# Shaping a minibinder for an Embleya NIPSNAP protein

The target is a NIPSNAP domain-containing protein from Embleya. Its binding site combines a helical surface with neighbouring strands and loops.

Target sequence: MNTPASPASETVSILDHVTLTNDQVAWWLGQFHDRYLPGAQRRGMRLERVWRSPAGRDATTVHILWILPGIRAFYAMRGAAAADPEVAAFWAATDGYALERQRRALQPAEAGSGVSA

Starting minibinder, 84 residues: MKSAEELLKLLEKLSKNPDDRKLMSEFFGKLSDVYIDVSGYPEAKILVFAIDEAAAKVPTSPNKEALFKAMFEIYDEIIEVLNS

Modelled complex:
Amino acid sequence: MNTPASPASETVSILDHVTLTNDQVAWWLGQFHDRYLPGAQRRGMRLERVWRSPAGRDATTVHILWILPGIRAFYAMRGAAAADPEVAAFWAATDGYALERQRRALQPAEAGSGVSA
Amino acid sequence: MKSAEELLKLLEKLSKNPDDRKLMSEFFGKLSDVYIDVSGYPEAKILVFAIDEAAAKVPTSPNKEALFKAMFEIYDEIIEVLNS
């Protein structure tokens, strides 16, 4: 019988939005997979899902959902990322051509929230 | 709260040394302690994520001063929640 008893055991989600011109999406996803993802996995980020959606007729937003198994894992990941200059370099390179980028850490809203967008 | 006092000390150091990667890493580690210690205050938990978000922007921001000003203000809001 499992009873969640600690805020440390709550999963933490990270949602990334990266908006790119249509001709850069496949290339960026290749860079993401080859240069960012292995390090992210080593830091404990589990890639849950990747989507894309239109952002006007000439651009696409890539949506990336990551899961961390708890707040301590999340902040250990944040600390390891802050200490690694290659992480900052990847995002700085992305910012050189991405139209827009955002990352949000997410908490559960409420138990039983069934409404979706 | 001792974790919150330690966080403030790290924030003060980080504001003077914003490019220090080790210090930033220590700051995020302390945010973990604060989040757990304020877990009974939903408003404070949200504010910890707001500090986290601002800190994560520091390495690439052209206006680090504004980010630190925001982080200090959010810290004061956390303390207000805890004292209410």
């Amino acid at each position: 019988m499992n009873t969640p008893a600690s805020p440390a055991s709550e999963t933490v989600s990270i949602l990334d939005h990266v908006t790119l011109t249509n001709d850069q999406v496949a290339w960026w996803l290749g860079q993401f997979h080859d240069r960012y993802l292995p390090g992210a996995q080593r830091r404990g980020m589990r890639l849950e899902r990747v989507w894309r959606s239109p952002a006007g007729r000439d651009a696409t937003t890539v949506h990336i959902l990551w899961i961390l198994p708890g707040i301590r894992a999340f902040y250990a990941m944040r600390g390891a990322a802050a200490a690694d200059p290659e992480v900052a370099a990847f995002w700085a390179a992305t910012d050189g051509y991405a139209l827009e980028r955002q990352r949000r850490a997410l908490q559960p809203a409420e138990a039983g929230s069934g409404v979706s967008a | 709260m001792k974790s919150a006092e330690e966080l403030l000390k790290l924030l003060e150091k980080l504001s003077k040394n914003p490019d220090d990667r080790k210090l930033m890493s220590e700051f995020f580690g302390k945010l973990s302690d604060v989040y757990i210690d304020v877990s009974g205050y939903p408003e404070a938990k949200i504010l910890v994520f707001a500090i986290d978000e601002a800190a994560a922007k520091v390495p690439t921001s052209p206006n680090k001063e504004a980010l630190f000003k925001a982080m200090f203000e959010i810290y004061d809001e956390i303390i207000e929640v805890l004292n209410s």

The site offers nonpolar surface at target Ile71, Phe74, Tyr75 and Ala82, and positive charge at target Arg72, Arg78 and Arg104. The binder faces it with helices 2 and 3, and every replacement is made in the binder. All structures and effects on binding here come from computation, not experiment.

## Trial 1: Lys45 to Arg and Phe49 to Asp

What happens when helix 3 takes both Lys45 to Arg and Phe49 to Asp?

Prediction: The pair ranks far worse than the starting design, which remains the running best. Phe49 lies against target Val12, Ile71, Phe74, Ala105, Leu106 and Gln107, whereas Asp49 only grazes target Tyr75. Arg45 gives up the lysine's salt bridge to target Glu10, and binder Glu53 loses its bridge to target Arg104. A charge probably suits the largely nonpolar patch poorly, but either replacement could be responsible.

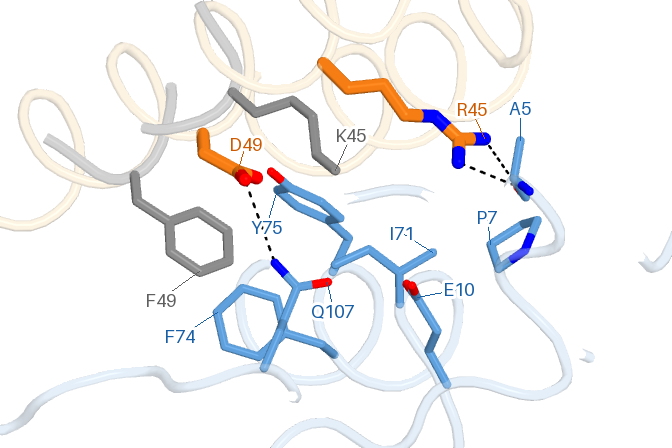
Phe49 to Asp and Lys45 to Arg, with old side chains gray, new ones orange and target residues, including Glu10, Ile71 and Phe74, blue. These views use one predicted model apiece and draw its polar contacts as dashes; the text counts only contacts that most of the models share.

## Trial 2: Phe49 to Trp

How does a larger ring, Phe49 to Trp, fare?

Prediction: It ranks worse than the running best. Tryptophan still meets target Ile71, Phe74, Ala105 and Gln107 but no longer reaches Val12 or Leu106, suggesting that the extra bulk fits this patch less well.

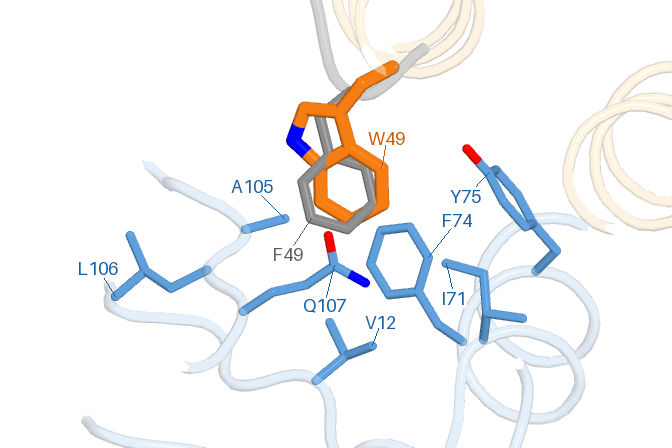
Phe49 to Trp beside target Val12, Ile71, Phe74 and Leu106.

## Trial 3: Arg21 to Met and Ser39 to Thr

What follows from Arg21 to Met in helix 2, together with Ser39 to Thr in a loop?

Prediction: The pair is predicted to weaken binding. Met21 keeps the arginine's contacts with target Ala82 and Ala83 but loses Pro85, while Thr39 touches target Pro7 as serine does. Binder Phe28 also parts from target Ala82. The lost contacts point toward position 21, though neither replacement is tested alone.

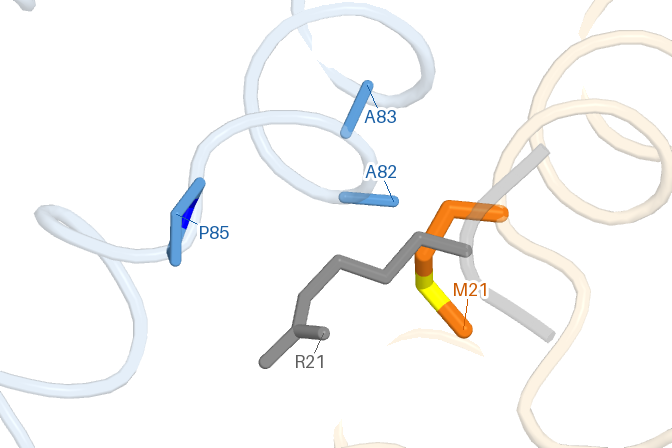
Arg21 to Met with target Ala82, Ala83 and Pro85.

## Trial 4: Asp52 to Val

What does Asp52 to Val, a change from acidic to nonpolar, do in helix 3?

Prediction: It ranks far worse. Asp52 rests against target Phe74 and Tyr75 and forms a salt bridge with target Arg78. With valine, the binder cannot be placed reliably on the target. Removing the charge pair is a likely cause.

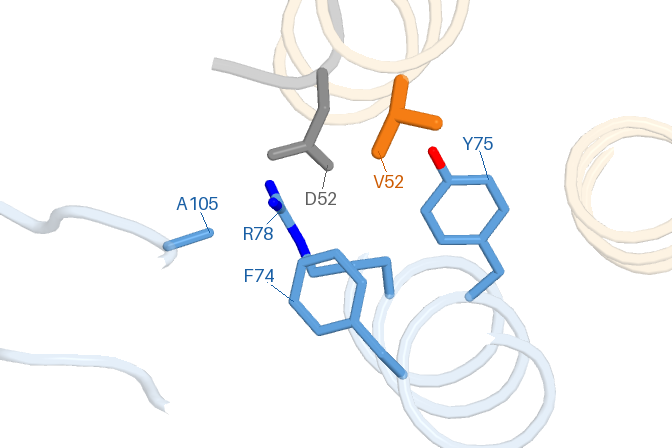
Asp52 to Val near target Phe74, Tyr75 and Arg78.

## Trial 5: Glu53 to Lys

How does the design respond to a charge reversal next door, Glu53 to Lys?

Prediction: Binding is predicted to weaken. The glutamate's salt bridge with target Arg104 gives way to two positive charges close together, which presumably repel. One helical turn away, binder Phe49 loses target Val12, Ala105 and Leu106.

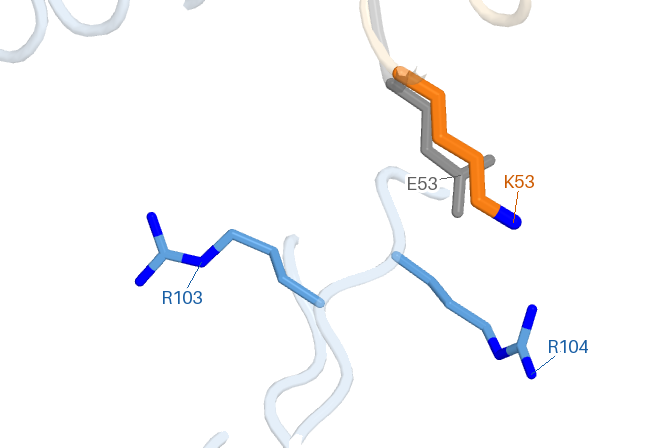
Glu53 to Lys with target Arg103 and Arg104.

## Trial 6: Glu53 to Arg

And what of Glu53 to Arg?

Prediction: This also ranks worse than the running best, still the starting design. Arg53 finds no stable partner on the target, and binder Phe49 sheds the same contacts as in trial 5. Both results suggest that target Arg104 is best met by an acid.

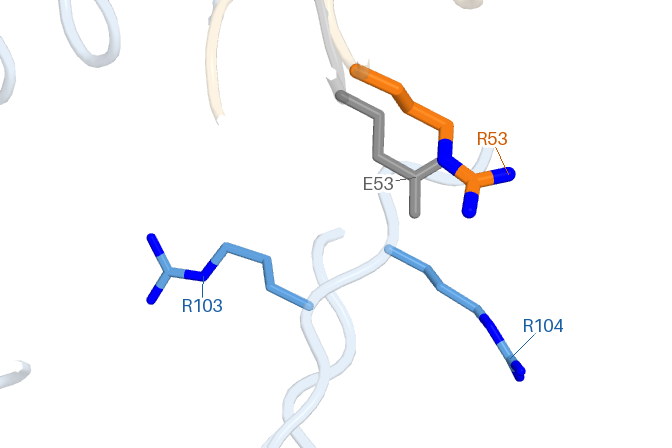
Glu53 to Arg with target Arg103 and Arg104.

## Trial 7: Phe49 to Met

What happens when Phe49 to Met exchanges the ring for a flexible chain?

Prediction: It ranks better, and Met49 enters the running best. Methionine touches target Phe74 and Tyr75 in place of the phenylalanine's broad patch. Binder Asp33 also loses its salt bridge to target Arg72, and binder Ile36 its contact with target Ile71. A pliable nonpolar chain may be easier to accommodate, but the contacts do not explain the gain.

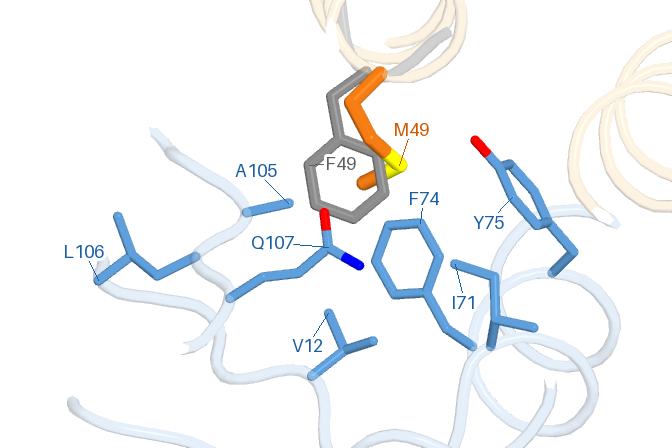
Phe49 to Met among target Val12, Ile71, Phe74 and Tyr75.

## Trial 8: Arg21 to His and Met49 to Ser

How do Arg21 to His and Met49 to Ser fare together?

Prediction: They are predicted to be very damaging. His21 hydrogen-bonds to the backbone of target Ala83 but loses Pro85. Ser49 leaves target Phe74 and only brushes Tyr75. Binder Ser25 also loses its hydrogen bond to the backbone of target Gly79. The contacts of binder Asp33 and Ile36 return, apparently without compensating, and the effects of the two replacements cannot be separated.

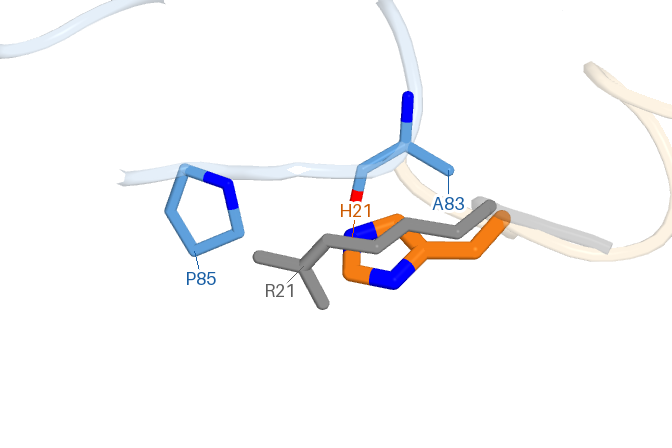
Arg21 to His near target Ala83 and Pro85, with the old binder laid onto the new pose.

## Trial 9: Phe28 to Asp

What is the effect of Phe28 to Asp in helix 2?

Prediction: The variant ranks far worse. Phe28 covers target Tyr75, Arg78, Gly79 and Ala82, and the aspartate version yields no dependable model of the complex. Despite the nearby arginine, this spot seems to need a broad ring more than a negative charge.

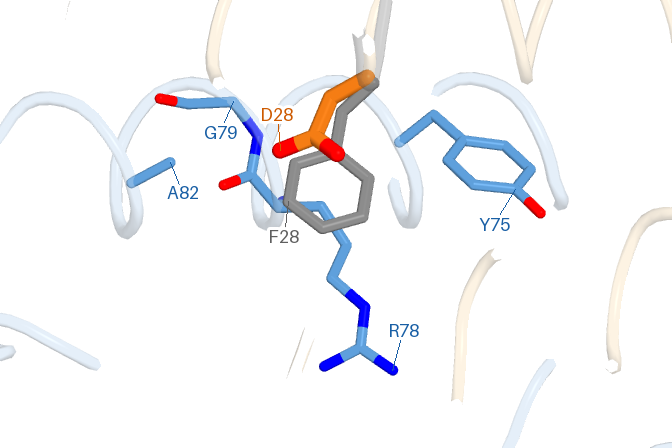
Phe28 to Asp, laid onto the earlier pose, with target Tyr75, Arg78, Gly79 and Ala82.

## Trial 10: Phe28 to Trp

What does Phe28 to Trp do at the same position?

Prediction: It is predicted to strengthen binding, so Trp28 joins Met49 in the running best. The new ring retains target Tyr75, Arg78 and Gly79, though not Ala82. Binder Asp52 gains a hydrogen bond to target Tyr75 while leaving Phe74, and binder Met49 loses touch with both. The larger ring may reseat the binder in a way that favors this hydrogen bond.

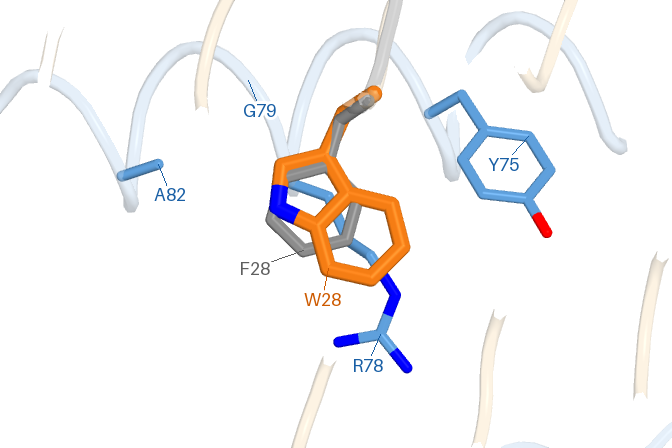
Phe28 to Trp with target Tyr75, Arg78, Gly79 and Ala82.

## Trial 11: Arg21 to Tyr

How does an aromatic replacement earlier in helix 2, Arg21 to Tyr, turn out?

Prediction: It ranks far worse. Arg21 lies against target Ala83 and Pro85, while the tyrosine variant has no trustworthy placement. Along with the paired methionine and histidine trials, this suggests a preference for arginine, perhaps for its long, flexible reach.

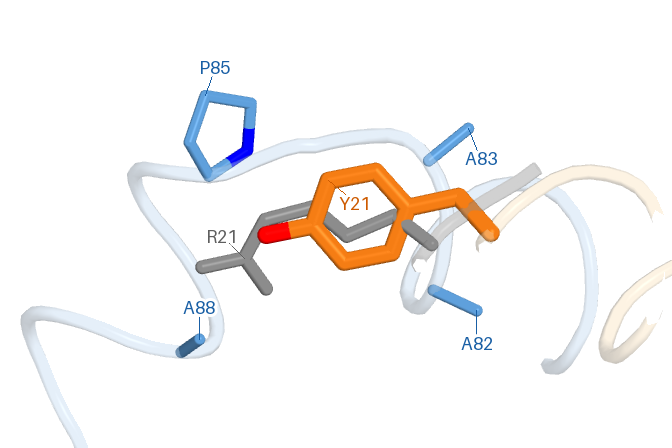
Arg21 to Tyr near target Ala82, Ala83 and Pro85.

## Trial 12: Asp52 to Arg

What comes of reversing a charge with Asp52 to Arg?

Prediction: Binding is predicted to weaken greatly. Aspartate supplies a hydrogen bond to target Tyr75 and a salt bridge to target Arg78. With arginine, the arrangement of the complex becomes uncertain. As with valine, the missing carboxylate is a plausible reason.

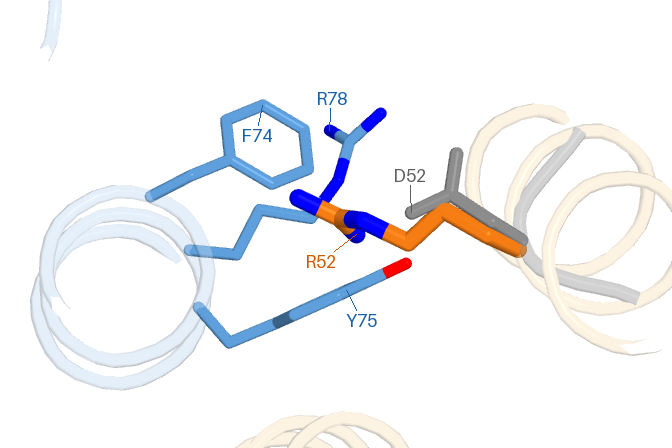
Asp52 to Arg, laid onto the earlier pose, with target Phe74, Tyr75 and Arg78.

## Trial 13: Met24 to Ile

What happens when Met24 to Ile swaps one nonpolar side chain for another in helix 2?

Prediction: The design ranks far worse. Met24 touches only target Ala82, yet the isoleucine variant cannot be positioned with confidence. A shorter chain that branches near the backbone may fit poorly, although so modest a contact hardly explains so large an effect.

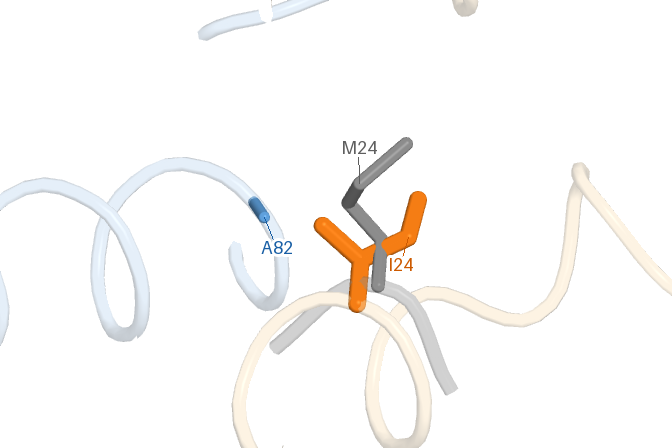
Met24 to Ile beside target Ala82.

## Trial 14: Ser32 to Leu and Ile36 to Glu

How does helix 2 take Ser32 to Leu combined with Ile36 to Glu?

Prediction: The pair is predicted to be advantageous, and both enter the running best. Where Ser32 meets only target Tyr75, Leu32 also reaches target Ile71 and Arg72. Glu36 trades the isoleucine's contact with target Ile71 for packing and a salt bridge with target Arg72. Wider nonpolar coverage and charge pairing could each help, but their shares are unknown.

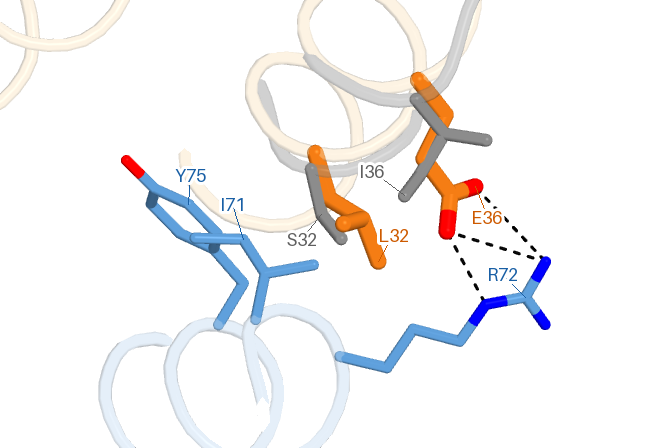
Ser32 to Leu and Ile36 to Glu with target Ile71, Arg72 and Tyr75.

## Trial 15: Leu31 to Glu

What does another glutamate on that helix, Leu31 to Glu, bring?

Prediction: It ranks far worse. Glu31 touches target Tyr75 as leucine does, but binder Asp52 loses its salt bridge to target Arg78. Packing is also lost between binder Leu32 and target Ile71, and between binder Glu36 and target Arg72. A charge here appears to unsettle the surrounding interface.

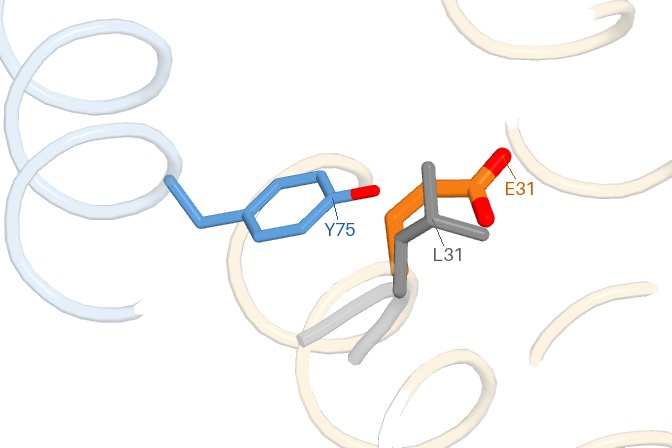
Leu31 to Glu beside target Tyr75.

## Trial 16: Trp28 to Tyr

How does Trp28 to Tyr compare with the running best?

Prediction: It is predicted to be tolerated, ranking about the same, so Trp28 stays. Tyrosine keeps target Tyr75, Arg78 and Gly79 and adds Ala82. Binder Met49 regains target Tyr75, and binder Asp52 regains target Phe74. These extra contacts bring no clear benefit, and either ring seems to suit the surface.

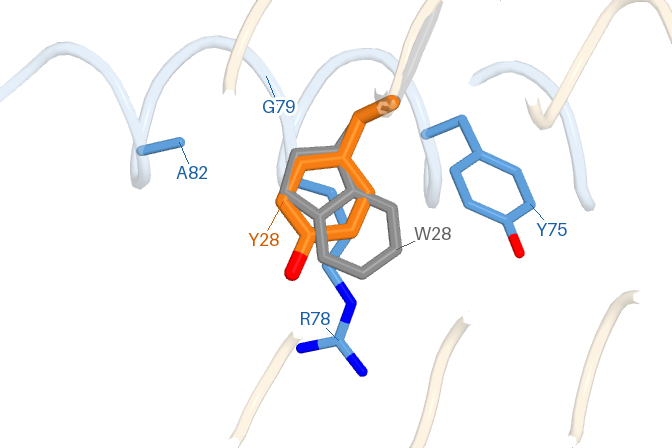
Trp28 to Tyr with target Tyr75, Arg78, Gly79 and Ala82.

## What this target wants from a binder

The overall best is the design from trial 14, which ranks far better than the start and has a confidently predicted interface. It carries Phe28 to Trp, Ser32 to Leu, Ile36 to Glu and Phe49 to Met.

Final sequence: MKSAEELLKLLEKLSKNPDDRKLMSEFWGKLLDVYEDVSGYPEAKILVMAIDEAAAKVPTSPNKEALFKAMFEIYDEIIEVLNS

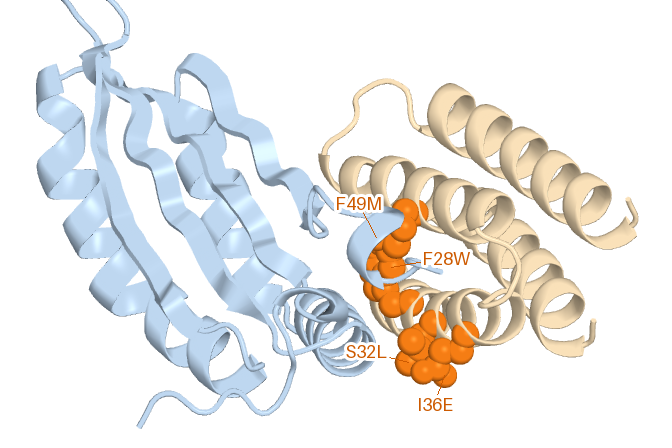
The whole final complex, with the target pale blue, the binder pale orange and side chains that differ from the start as orange spheres.

The predictions favor nonpolar coverage of the helix around target Tyr75. On the binder, that means tryptophan or tyrosine at 28 and leucine at 31, with Met24 and Arg21 reaching target Ala82, Ala83 and Pro85 between them. Binder Ser25 and Tyr35 hydrogen-bond to the target's Gly79 backbone and Gln107 respectively, though neither is varied. Methionine is the preferred residue of those tried at binder position 49, despite making no steady target contact in the final model.

Around this core, the predictions favor acids facing the target's arginines: binder Asp52 with Arg78, binder Glu53 with Arg104, and binder Glu36, tested only alongside Leu32, with Arg72. They argue against removing the binder's acid at 52, placing positive charge at 52 or 53, or putting an acid at 28 or 31. They also disfavor tyrosine at 21, isoleucine at 24 and tryptophan at 49, and, on the evidence of paired replacements only, small polar side chains at 49.